Mutating a nanobody against a Microgenomates four-helix bundle protein

A glycine sat in the middle of this site, leaving a low spot on a helix among isoleucine, leucine and phenylalanine side chains. The target was a four-helix bundle protein from the Microgenomates group, possibly just one domain of it, and the binder was a 119-residue nanobody. All structures and binding outcomes here were computed, not measured.

Target sequence: MERSSSAVIDAIAEAYSSYYFNDKIKILYSGRREAGETQSHIRKLEGKGYINNEKANEVILEYEGLIRGINAFINDLKKQRESKKDKGV

Starting nanobody: QVKLEESGGGLVQAGRSLRLSCAASEHIFSIFIMGWFRQAPGKERESVAVIIPRTGRTSYADSVKGRFTISRDNAKKTLYLQMNSLKPEDTAVYYCAAVRNEENAEPSWGQGTQVTVSS

Numbering is sequential along each chain, with no antibody scheme applied. The glycine was target G69, initially covered by binder I33 and V99. Each mutant was made from the template, meaning the best nanobody so far.

Relative to the starting design, E102T seemed to strongly favor complex formation in the prediction. The CDR3 glutamate had only grazed target R68, and threonine had no lasting contact. Elsewhere, binder E44 gained a salt bridge to target K24 and packing against K84, while binder S47 gained a backbone hydrogen bond to target Y16. Local contacts did not explain the gain. This became the template.

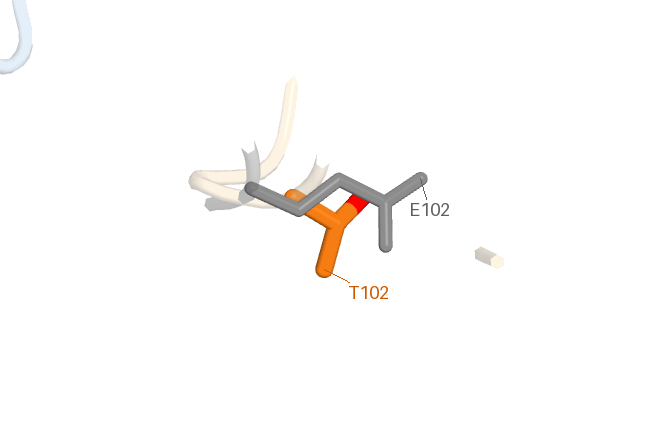
E102T, with the old side chain gray and the new one orange; target residues, blue in these close-ups, are too distant to appear here. The close-ups each come from a single predicted structure, whose polar contacts are dashed; only those that persist from model to model count as bonds in the text.

Predicted affinity after F32Y+R54S+N101L+P107L stood below the template's. Y32 still lay against target G65 and R68, and L107 against target A72, F73 and D76. However, S54 gave up a salt bridge to target E62, L101 lost the hydrogen bond to target R68, and the recently gained E44 and S47 contacts disappeared. Those polar losses may have contributed.

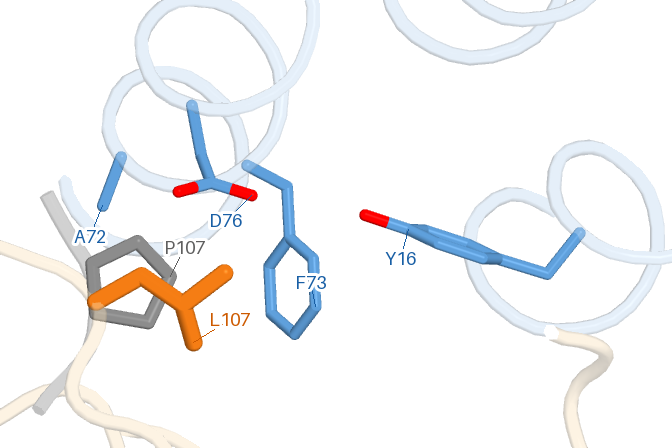
P107L beside target Y16, A72, F73 and D76.

The predicted affinity conferred by R54I+R57K+E106Y+P107I trailed the template's by a wide margin. No reliable complex emerged. In the template, R54 and E106 had formed salt bridges with target E62 and K79, and R57 had hydrogen bonded to target S5 and S6. Removing two charge pairs at once was a plausible cause.

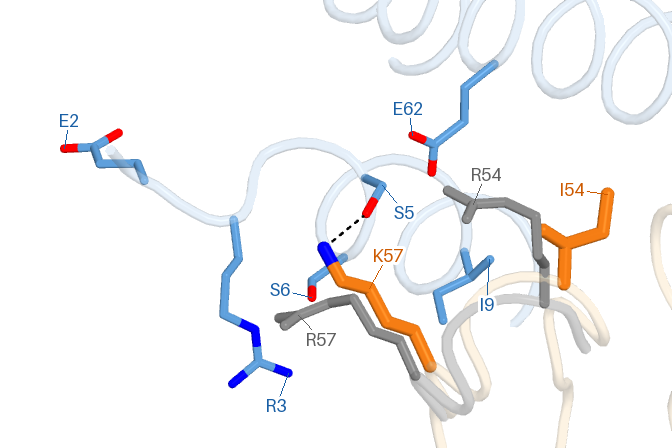
R57K and R54I near target E2, S5, S6 and E62.

N101L alone seemed to strongly disfavor the modelled complex. The CDR3 asparagine had both packed against and hydrogen bonded to target R68, whereas leucine kept only a backbone hydrogen bond. Binder E44 also lost target K24, and binder S47 lost Y16. A greasy side chain may have been a poor neighbor for the arginine.

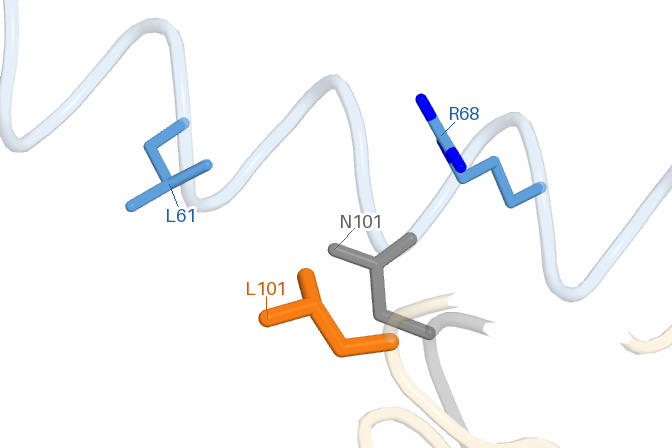
N101L with target L61 and R68.

After F32L+I52P+S59D+N104H, expected affinity stood far below the template's, and the nanobody could not be placed with confidence. I52 had packed against target S5, I9 and L66, and S59 had hydrogen bonded to target D10. Proline could have distorted CDR2, and aspartate could have repelled D10, but neither was tested alone.

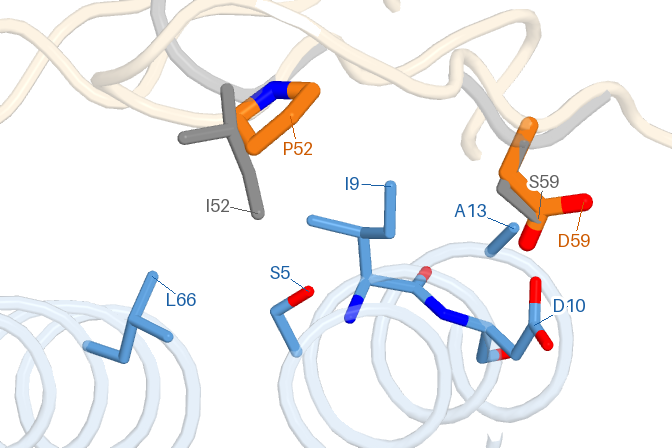
S59D and I52P, overlaid on the template's pose, near target I9, D10 and L66.

The computed affinity conferred by T58I roughly equaled the template's. Both side chains merely brushed target I9, so the extra hydrophobic surface in CDR2 apparently had little to cover. Binder E44 stopped packing against target K84 at no evident cost. The template kept T58.

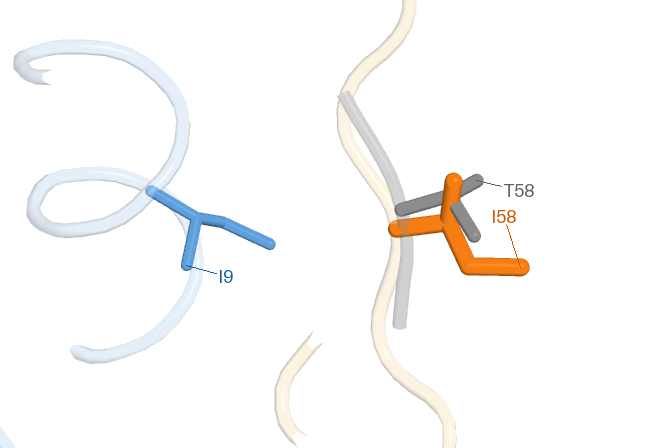
T58I next to target I9.

I33M+V50A+R57F+S59A was predicted to strongly disfavor complex formation, leaving no trustworthy binding mode. I33 had covered target I12, L66 and G69, and V50 had covered target I9, I12 and A13. This set altered that central packing while also removing the side chains that hydrogen bonded to target S5, S6 and D10, so the blame could not be divided.

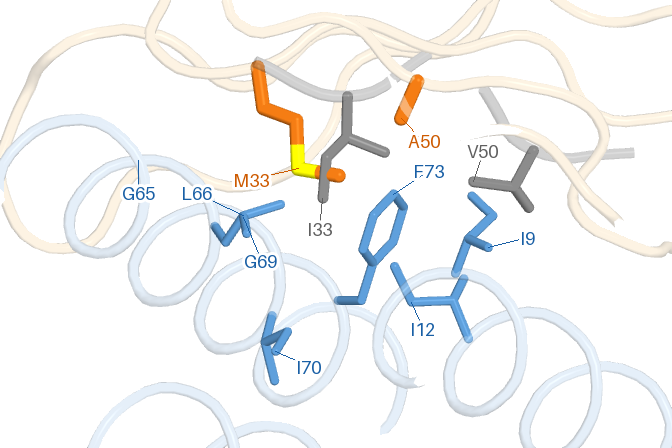
I33M and V50A facing target I9, I12, L66 and G69.

Modelled affinity after I52L stood far below the template's. Leucine still reached target I9 and L66 but no longer S5, and binder E44 traded target K24 and K84 for Y19. Leucine and isoleucine are equally large and similarly hydrophobic, so this suggested that shape mattered, with isoleucine's branch near the backbone fitting better.

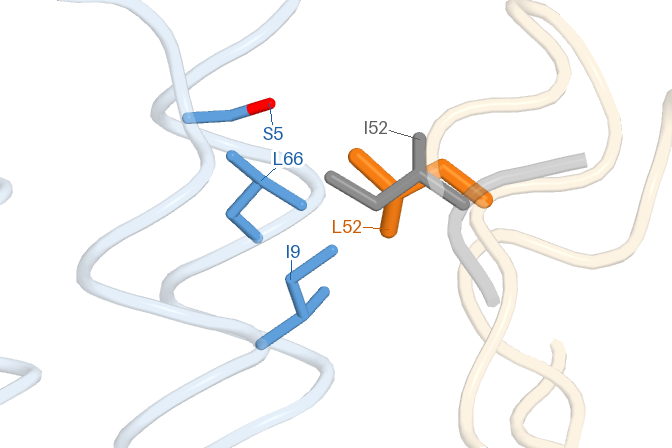
I52L with target S5, I9 and L66.

The affinity expected from I52W trailed the template's. The nanobody shifted, with tryptophan leaving target S5 and I9 to lie against G31, L66 and I70. Binder I33 moved from target I12 to I70 and F73, and binder F37 from target Y16 to L28. The large ring apparently found room only in a different, less favorable arrangement.

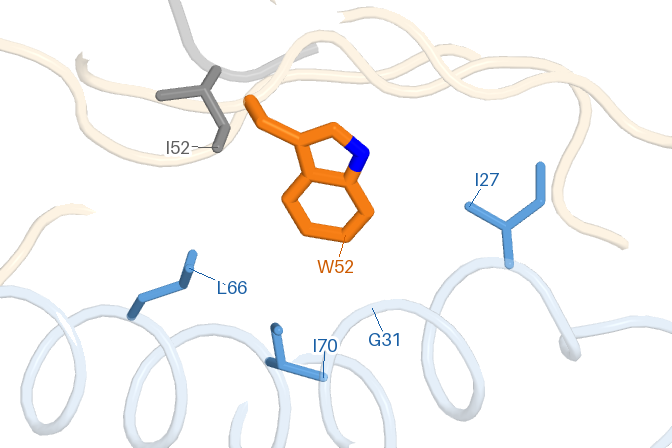
I52W near target I27, G31, L66 and I70, with the old binder overlaid on the new pose.

N101D seemed to leave predicted complex formation about unchanged. Aspartate held no persistent contact with target R68, despite their opposite charges. The asparagine's hydrogen bond therefore looked dispensable, and the trouble with leucine more likely came from its bulk or hydrophobicity. N101 stayed in the template.

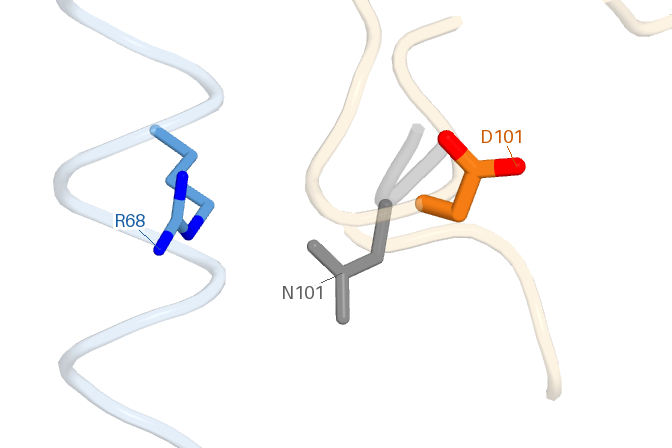
N101D beside target R68.

Computed affinity after F32Y+A97T+A105F+E106D stood well short of the template's, by a large margin, with no dependable pose. A97 had packed against target F73, the backbone of A105 had hydrogen bonded to target N75, and E106 had paired with target K79. Enlarging both alanines might have crowded CDR3, while aspartate shortened the reach toward the lysine.

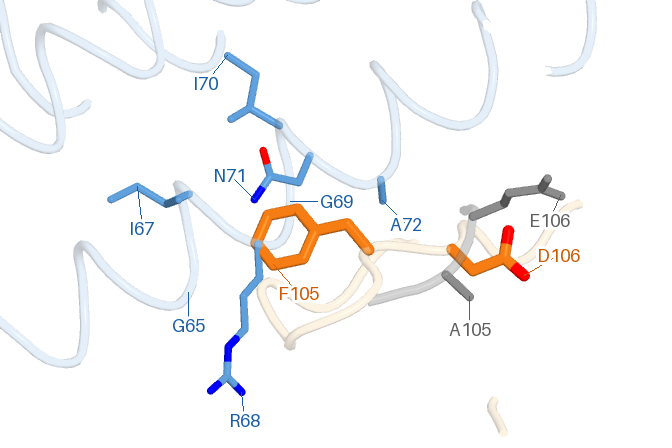
A105F and E106D, overlaid on the template's pose, near target R68, N71 and A72.

The predicted affinity of I33P+I52W+S59N+P107S fell far behind the template's, and the model settled on no convincing complex. All four positions had touched the target. I52W had already done poorly alone, and the other mutations disturbed the residues lying over target G69, D10 and F73.

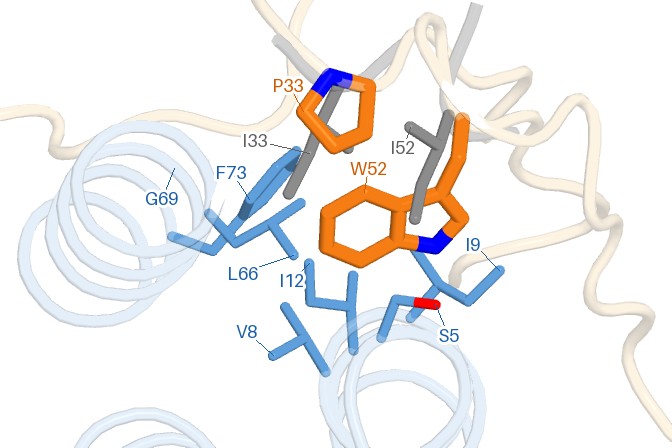
I52W and I33P, overlaid on the template's pose, near target I9, I12, L66 and G69.

Relative to the template, I52T seemed to strongly disfavor the computed complex. Threonine branches like isoleucine but is shorter and polar, and it hardly reached target I9 and L66. Binder V50 also lost its packing against target I12. Branching alone evidently could not replace enough nonpolar bulk.

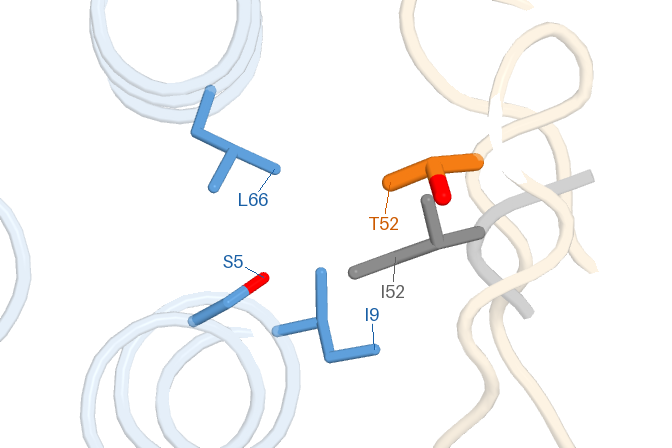
I52T with target S5, I9 and L66.

Expected affinity after I52L+S59V+A105Y+P107I stood far below the template's, and the docking was too uncertain to read contacts from. The set included the already unfavorable I52L, and valine lacked the hydroxyl that S59 could offer target D10. It said little about the two CDR3 mutations.

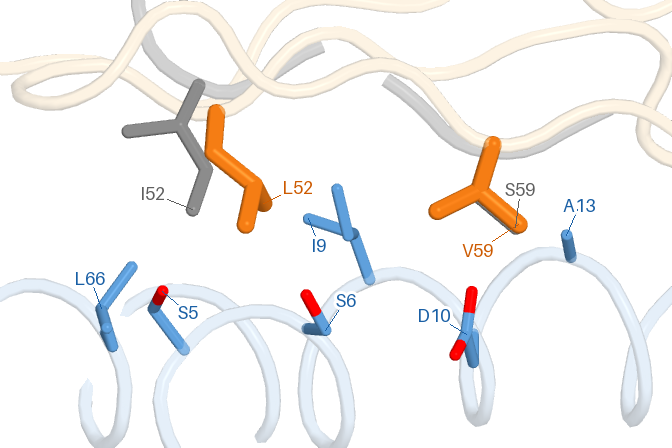
I52L and S59V, overlaid on the template's pose, near target I9, D10 and L66.

The modelled affinity conferred by F32W+R57F+V99A+N101L trailed the template's badly, with no credible placement. V99 had covered target G69, A72 and F73, which alanine would do less fully, and phenylalanine could not reproduce R57's hydrogen bonds to target S5 and S6. N101L had also been costly by itself.

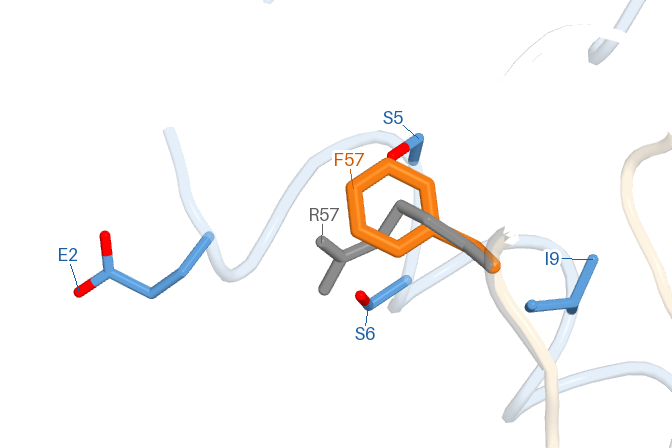
R57F, overlaid on the template's pose, near target E2, S5, S6 and I9.

I33T was predicted to strongly disfavor complex formation. This single CDR1 mutation was enough to leave the pose unresolved. Isoleucine had lain across target I12, L66 and G69, and threonine presumably underfilled the space over the glycine while bringing a hydroxyl into nonpolar surroundings.

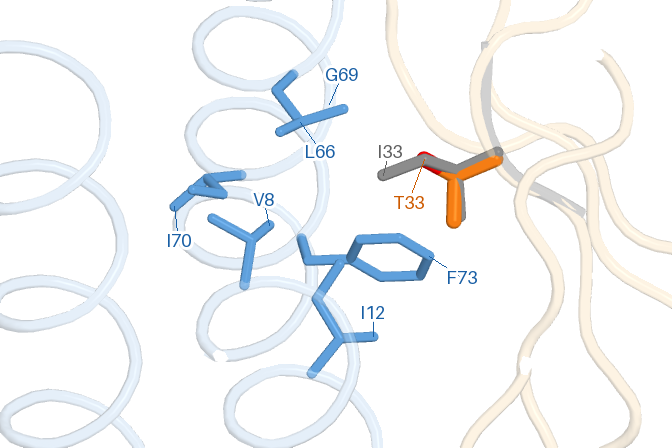
I33T facing target I12, L66, G69 and F73.

Predicted affinity after F32V+T55V+R100K+P107L stood above the template's. V32 packed against target G65 and L66, where phenylalanine had touched G65 and R68. L107 kept proline's contacts with target A72, F73 and D76, while positions 55 and 100 had no regular partner before or after.

Binder I33 also reached target F73, binder R57 packed against target I9, and the backbone of binder T102 hydrogen bonded to target R68. These gains may have outweighed losing E44's link to target K24 and A105's to target N75. No one mutation could be credited, and all four entered the new template.

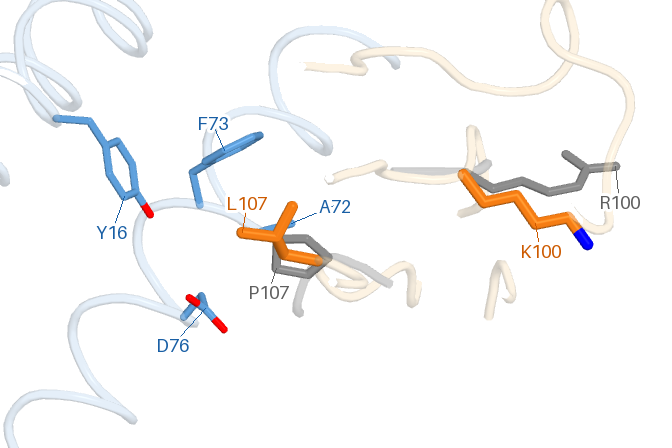
P107L and R100K, with target Y16, A72, F73 and D76.

The affinity computed for V32Y trailed that of the new template. Tyrosine lay against target G65 and R68, as phenylalanine had, and gave up L66. Binder N101 and T102 both lost their hydrogen bonds to target R68, suggesting that an aromatic ring here competed with CDR3 for the arginine. V32 was retained.

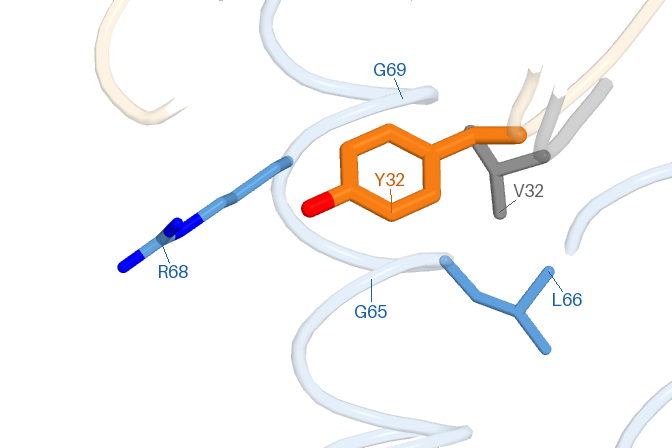
V32Y with target G65, L66, R68 and G69.

The best design overall was therefore F32V+T55V+R100K+E102T+P107L. It was predicted to bind far better than the starting nanobody, with a confidently modelled interface.

Final nanobody: QVKLEESGGGLVQAGRSLRLSCAASEHIFSIVIMGWFRQAPGKERESVAVIIPRVGRTSYADSVKGRFTISRDNAKKTLYLQMNSLKPEDTAVYYCAAVKNTENAELSWGQGTQVTVSS

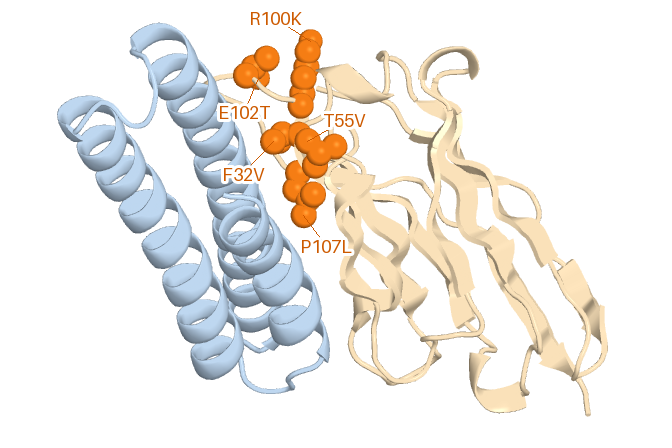
The whole final complex, with the target pale blue, the binder pale orange and the side chains that differ from the start as orange spheres.

For this target, the predictions favored closely fitted nonpolar side chains over its I9, I12, L66, G69 and F73. The clearest preferences were for isoleucine at binder positions 33 and 52, with F37, V50, V99 and L107 completing the patch. Valine at 32 did better than tyrosine. Near target R68, asparagine or aspartate suited binder position 101, and threonine beat glutamate at 102.

Around the rim, the favored design paired binder R57 with target E2 and S6, binder S59 with target D10, binder S47 with target A13, Y16 and S17, binder E44 with target K84, and binder W109 with target D76, although none of these was tested alone. The predictions argued against threonine at 33 or 52, leucine or tryptophan at 52, leucine at 101, and changing several central or polar contacts together.